# Mutating an antibody Fv against a winged helix-turn-helix protein

The target is a winged helix-turn-helix domain-containing protein from Halobacteriales.

Target sequence: MSERQPAEWMCNLDERIMELLKREGWATARHIERTMRMNASKGRSYERLRMLTYAGLVAPIFEDSTMYELTREGQMYLAGELDAQHQPRPNPQAV

Starting Fv, numbered sequentially along each chain: VH: EVQLVQSGAEVKKPGSSVKVSCKASGYNFRVYSMHWVRQAPGQGLEWIGYILAIIDLKKYAQKFQGRVTLTSDKSTSTAYMELSSLRSEDTAVYYCARVRPTEGYMGVWGQGTTVTVSS VL: DIQMTQSPSSLSASVGDRVTITCRASEHVANFVSWYQQKPGKVPKLLIYNANNLYEGVPSRFSGSGSGTDFTLTISSLQPEDVATYYCQHDLFMRYTFGQGTRLEIK

All structures and binding outcomes here are computed predictions, with no measurements behind them.

## Step 1: H:L57→I, L:A30→V, L:D91→N, L:M94→F

Problem: Heavy-chain H:L57 rests against target T53, Y54 and V95 (target residues carry no prefix). Light-chain L:A30 touches M76, L:D91 forms a salt bridge with R72 near E73, and L:M94 meets G56. How do these four mutations fare?

Solution: The variant ranks far worse, so the start remains the running best. It cannot be placed reliably on the target, leaving the cause unclear.

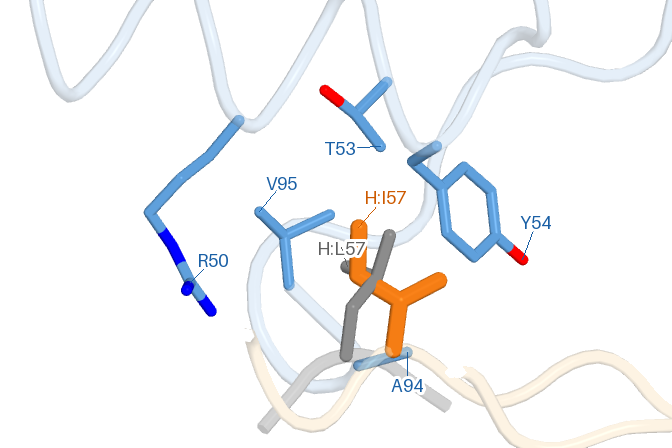
H:L57→I beside T53, Y54 and V95, with the old side chain gray, the new one orange and target residues blue. These views use one predicted model apiece and draw its polar contacts as dashes; the discussion ignores those that don't recur across predictions.

## Step 2: H:L57→V, L:F32→N

Problem: H:L57 covers T53, Y54 and V95, while L:F32 lies across R72, E73 and M76. What do smaller side chains do?

Solution: Predicted binding is reduced, and both are discarded. H:V57 reaches only Y54, and L:N32 hydrogen-bonds to E73. Lost nonpolar packing probably outweighs the polar gains.

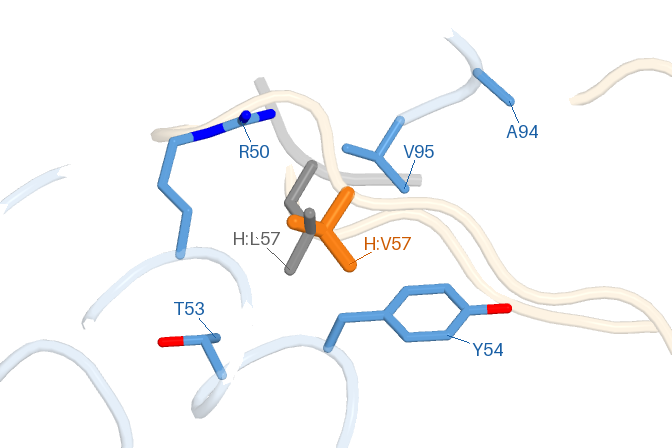
H:L57→V beside T53, Y54 and V95.

## Step 3: H:N28→S, H:V31→I, H:K58→R, L:N31→D

Problem: H:N28 grazes F62 and E63, H:V31 touches F62, H:K58 brushes Y54 and A94, and L:N31 lacks a stable contact. What follows from mutating them together?

Solution: This design ranks better and becomes the running best. H:S28 hydrogen-bonds to E63, and the larger H:I31 spans I61, F62 and E63. A closer fit to this target loop may explain the gain, though no mutation is isolated.

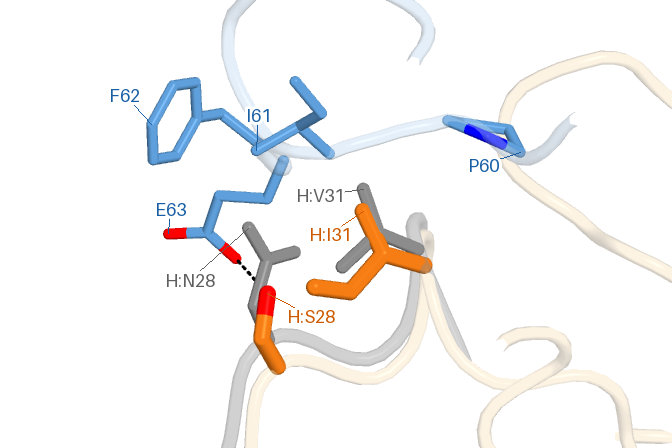
H:V31→I and H:N28→S beside P60, I61, F62 and E63.

## Step 4: H:I31→V, H:R58→I, L:N53→S, L:R95→V

Problem: H:I31 spans I61 to E63, H:R58 skims Y54 and A94, L:R95 skims Q87 and P88, and L:N53 has no regular partner. Is this set expected to help or hurt?

Solution: It is expected to hurt greatly and is dropped. None of the new residues holds a contact, and H:R100 loses its salt bridge to E69, suggesting a shifted pose.

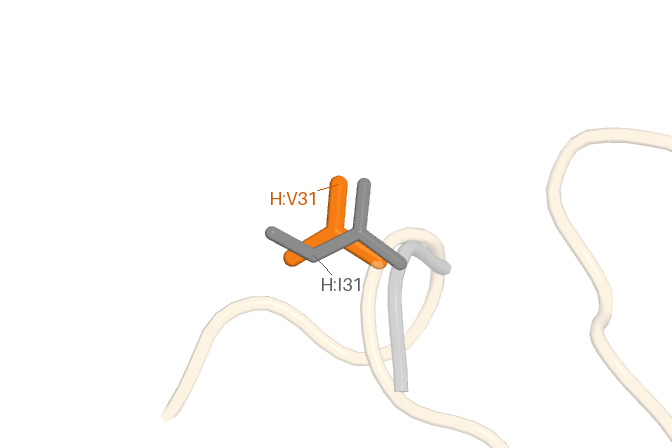
H:I31→V, with the old binder laid onto the new pose and no target residue near enough to draw.

## Step 5: H:I31→V, H:P101→V, H:M106→L, L:R95→I

Problem: H:I31 lies along I61 to E63, H:P101 touches A59, H:M106 makes no lasting contact, and L:R95 grazes Q87 and P88. Where does this variant rank?

Solution: It ranks worse, and the running best stands. H:V31 misses I61, H:V101 keeps A59, L:I95 meets P88, and H:T102 leaves T71. Reduced packing or the loss of proline's rigidity could be responsible.

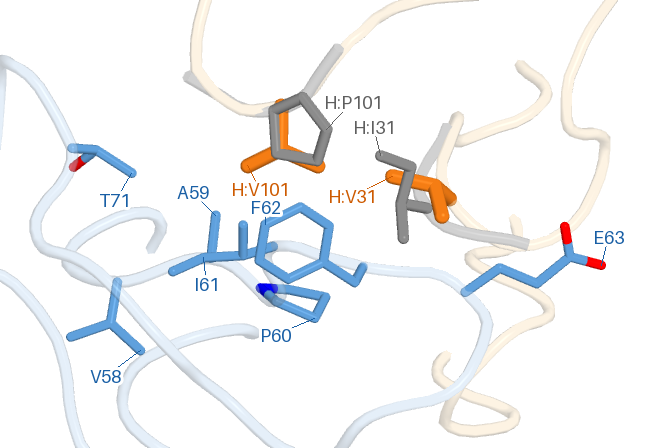
H:I31→V and H:P101→V near A59, I61, F62, E63 and T71.

## Step 6: L:F93→Y

Problem: L:F93 nestles among target L57, E73, L82, A84 and Q87, its backbone hydrogen-bonded to E73. What does adding a hydroxyl do?

Solution: The mutation is predicted to impair binding severely and is rejected. No dependable pose emerges. This largely nonpolar pocket may poorly accommodate a longer, more polar side chain.

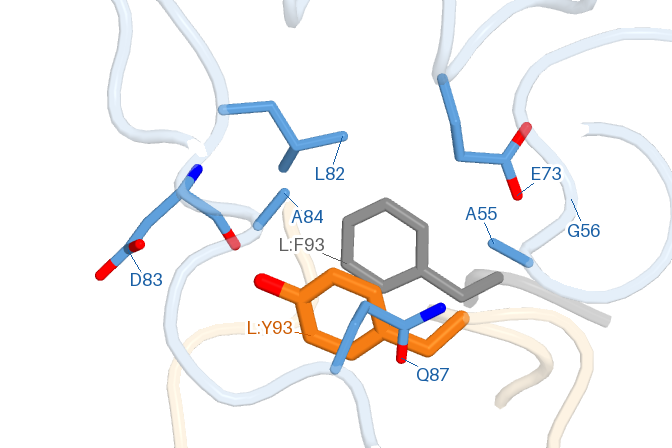
L:F93→Y laid onto the earlier design's pose, among E73, L82, A84 and Q87.

## Step 7: H:R30→E, L:D91→N

Problem: H:R30 leans on E63. L:D91 pairs with R72 but sits near the similarly charged E73. How do these charge changes play out?

Solution: Predicted binding is improved, and both carry forward. L:N91 only brushes E73, L:D31 takes over the R72 salt bridge, and H:E30 sits near negative E63. Relieving repulsion at E73 plausibly drives the gain.

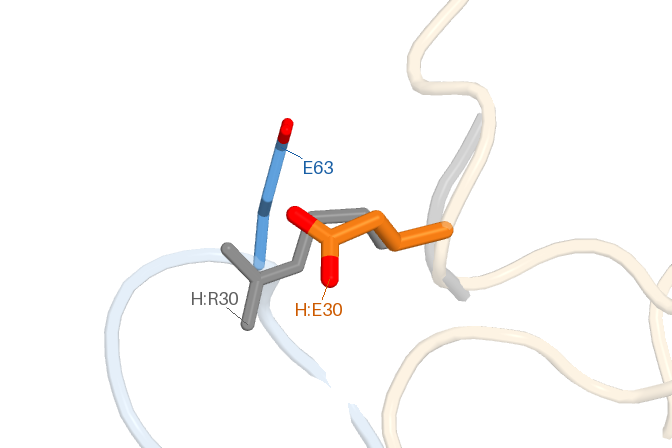
H:R30→E beside E63.

## Step 8: H:E30→R

Problem: H:E30 places a negative charge near E63. Does restoring arginine matter?

Solution: Predicted binding is essentially unchanged, so H:E30 stays. The arginine rests on E63 again without evident benefit, which points to L:D91→N as the useful mutation in step 7.

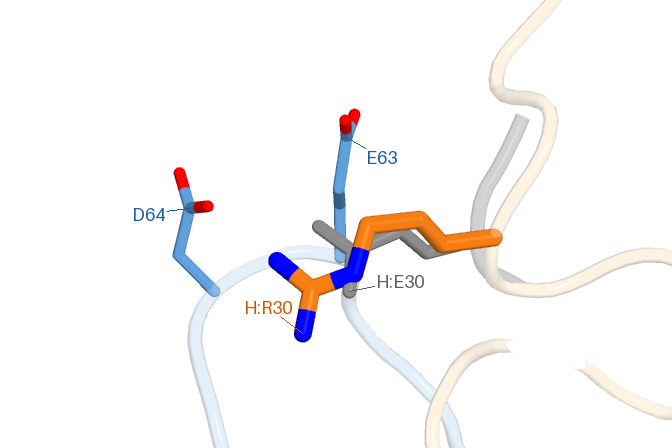
H:E30→R beside E63 and D64.

## Step 9: H:S28→P, H:R100→S, L:N50→R, L:F93→I

Problem: H:S28 hydrogen-bonds to E63 and L:N50 to R72. H:R100 grazes I61, and L:F93 fills the pocket by L82. What happens when all four change?

Solution: The design ranks far worse and is set aside, its placement uncertain. Losing the aromatic ring, removing hydrogen bonds or putting positive charge beside R72 could each contribute.

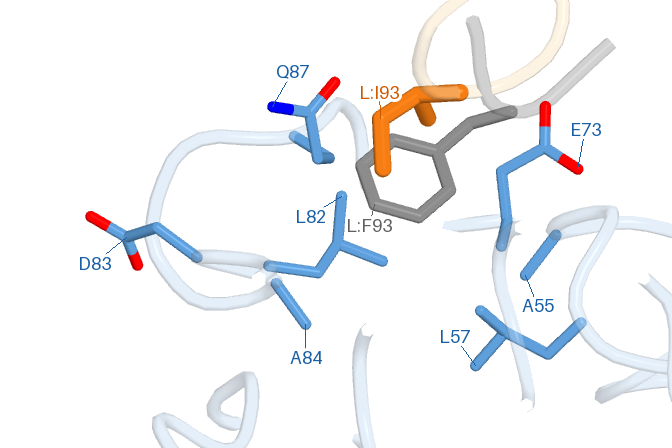
L:F93→I among target L57, E73, L82, A84 and Q87.

## Step 10: H:D56→P, L:F93→Y

Problem: H:D56 lightly touches R50, while L:F93 contacts target L57, E73, L82 to A84, and Q87. How does this pair fare?

Solution: The variant is predicted to bind far worse and is dropped. H:P56 skims R50 and A94. L:Y93 hydrogen-bonds to the D83 backbone but stops packing against target L57 and E73, perhaps because the hydroxyl displaces the ring.

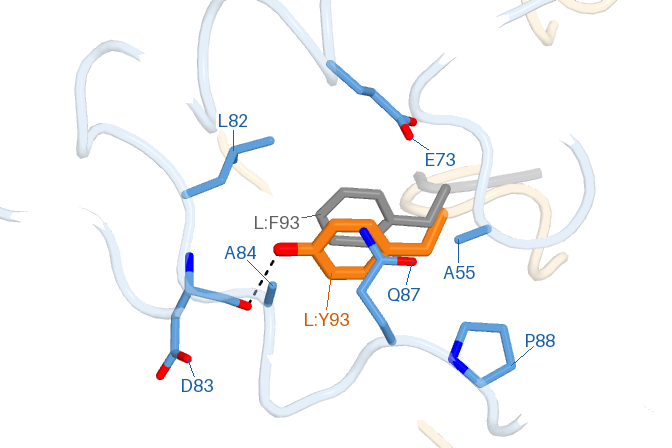
L:F93→Y among E73, L82, D83, A84 and Q87.

## Step 11: H:S28→N, H:I31→Y, H:D56→Y, H:K59→E

Problem: H:S28 hydrogen-bonds to E63, H:I31 touches F62 and E63, and H:D56 brushes R50. H:K59 lies against Y54 and hydrogen-bonds to its backbone. What do the replacements bring?

Solution: Predicted binding is sharply reduced, so none is kept. H:Y31 retains its neighbors, H:Y56 makes a backbone hydrogen bond to R50, and H:E59 bonds to Y54. However, the bonds to E63 and the Y54 backbone disappear, which may explain the drop.

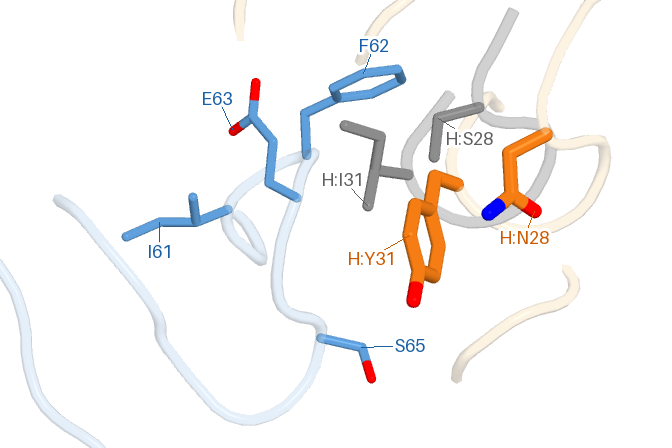
H:I31→Y and H:S28→N beside I61, F62, E63 and S65.

## Step 12: H:T102→V

Problem: H:T102 sits against E69. What comes of exchanging its hydroxyl for a methyl?

Solution: The design ranks about the same, and threonine stays. The similarly shaped valine also meets E69, so the hydroxyl seems dispensable.

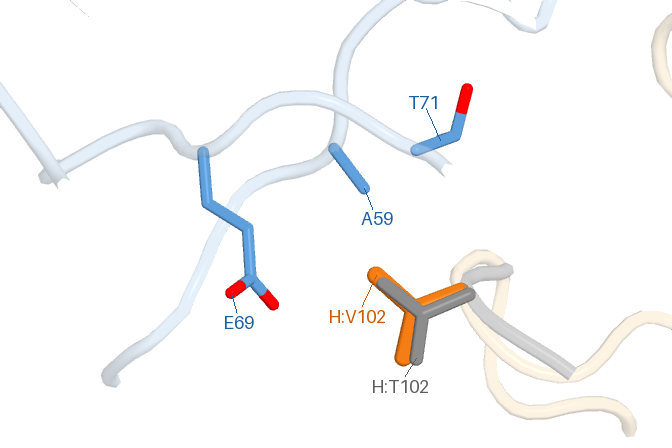
H:T102→V near A59, E69 and T71.

## Step 13: L:R95→I

Problem: L:R95 now rests on P88. What does isoleucine do on its own?

Solution: It is predicted to improve binding and joins the running best. L:I95 keeps the P88 contact, while H:I55 gains packing and H:D56 a backbone hydrogen bond at R50. A nonpolar side chain probably suits the proline ring, a benefit the other mutations in step 5 may have masked.

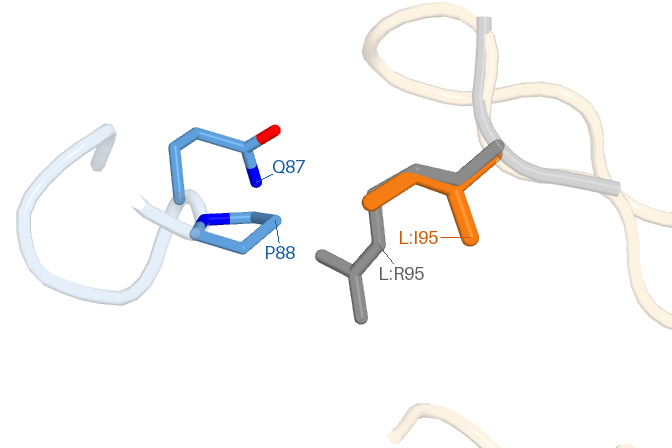
L:R95→I beside Q87 and P88.

## Step 14: H:L52→F, H:K59→Q, L:F32→Y, L:F93→Y

Problem: H:L52 touches P60, H:K59 holds Y54, L:F32 covers R72, E73 and M76, and L:F93 occupies its pocket. How does this combination rank?

Solution: It ranks far worse, leaving the running best in place. There is no trustworthy pose to interpret, although step 6 suggests that L:F93→Y could suffice.

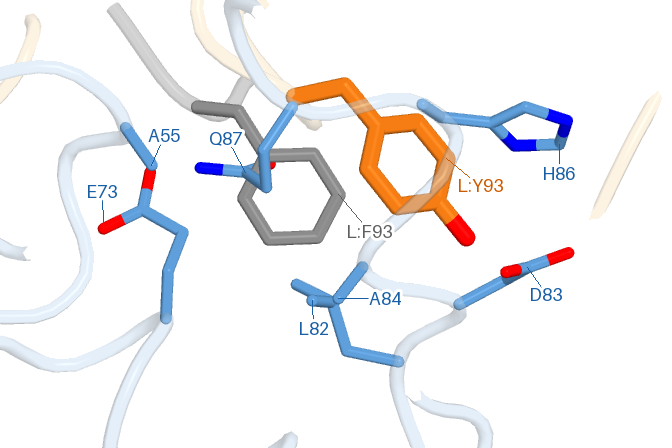
L:F93→Y among E73, L82, A84, H86 and Q87.

## Step 15: H:L57→W

Problem: H:L57 lies against T53 and Y54 on a target helix. What does a much larger side chain do here?

Solution: Tryptophan is expected to hurt substantially, so leucine stays. H:W57 reaches R50, Y54 and P92 but leaves T53, while H:D56 loses its R50 bond and L:M94 leaves G56. The bulk probably disturbs the surrounding fit.

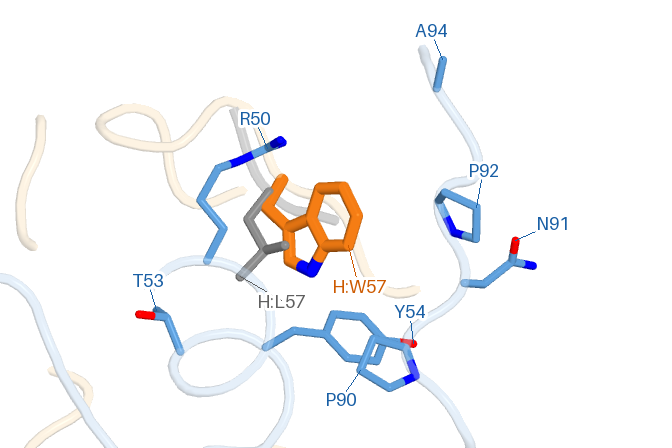
H:L57→W near R50, T53, Y54 and P92.

## Step 16: H:R58→L, L:F32→L

Problem: H:R58 just reaches Y54, and L:F32 spreads over R72, E73 and M76. How does leucine serve at both positions?

Solution: The pair is predicted to bind worse and is discarded. H:L58 remains peripheral, L:L32 touches only E73, and L:F93 stops packing against E73. A flat ring likely covers this helix more fully.

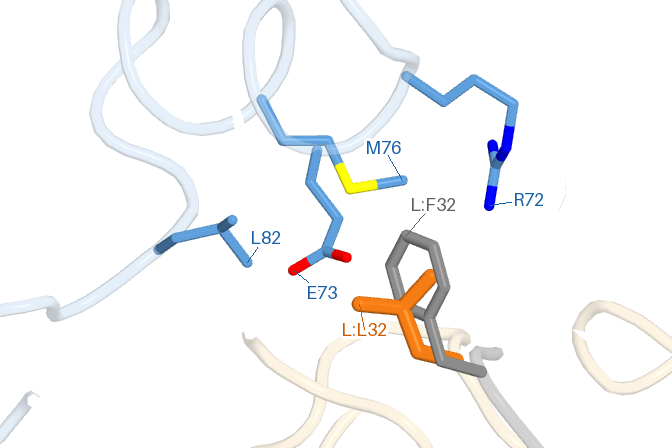
L:F32→L beside R72, E73, M76 and L82.

## The final design and what the target wants

The overall best comes from step 13 and ranks far better than the start. It carries H:N28→S, H:R30→E, H:V31→I, H:K58→R, L:N31→D, L:D91→N and L:R95→I.

Final sequence: VH: EVQLVQSGAEVKKPGSSVKVSCKASGYSFEIYSMHWVRQAPGQGLEWIGYILAIIDLRKYAQKFQGRVTLTSDKSTSTAYMELSSLRSEDTAVYYCARVRPTEGYMGVWGQGTTVTVSS VL: DIQMTQSPSSLSASVGDRVTITCRASEHVADFVSWYQQKPGKVPKLLIYNANNLYEGVPSRFSGSGSGTDFTLTISSLQPEDVATYYCQHNLFMIYTFGQGTRLEIK

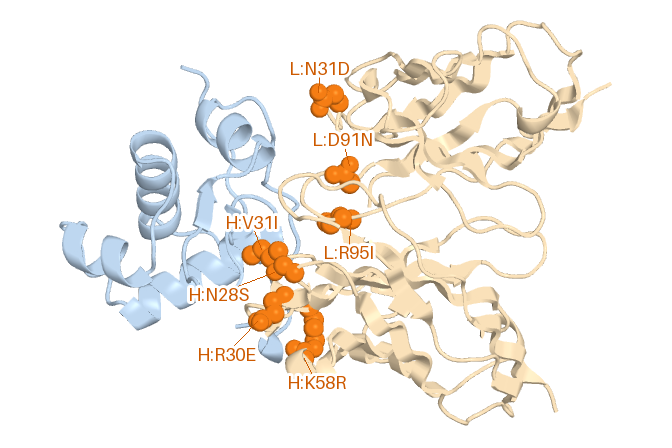
The final complex, with the target pale blue, the binder pale orange and side chains that differ from the start as orange spheres.

On the light chain, the predictions favor L:F93 in the pocket around target L57, L82 and A84, neutral L:N91 near E73, and nonpolar L:I95 against P88. Combined mutations also support L:F32 across R72, E73 and M76, while L:D31 and L:N50 supply polar partners for R72.

On the heavy chain, they favor medium-sized H:L57 against T53 and Y54. Less directly, they support nonpolar H:I31 and H:L52 around P60, with hydrogen bonds from H:S28 to E63 and from H:K59 to the Y54 backbone. H:I55 and H:D56 hold R50 through backbone hydrogen bonds. H:E30 tolerates arginine, and H:T102 tolerates valine.

The predictions argue most clearly against tyrosine at L:F93 and tryptophan at H:L57, and more tentatively against shrinking L:F32 or H:L57.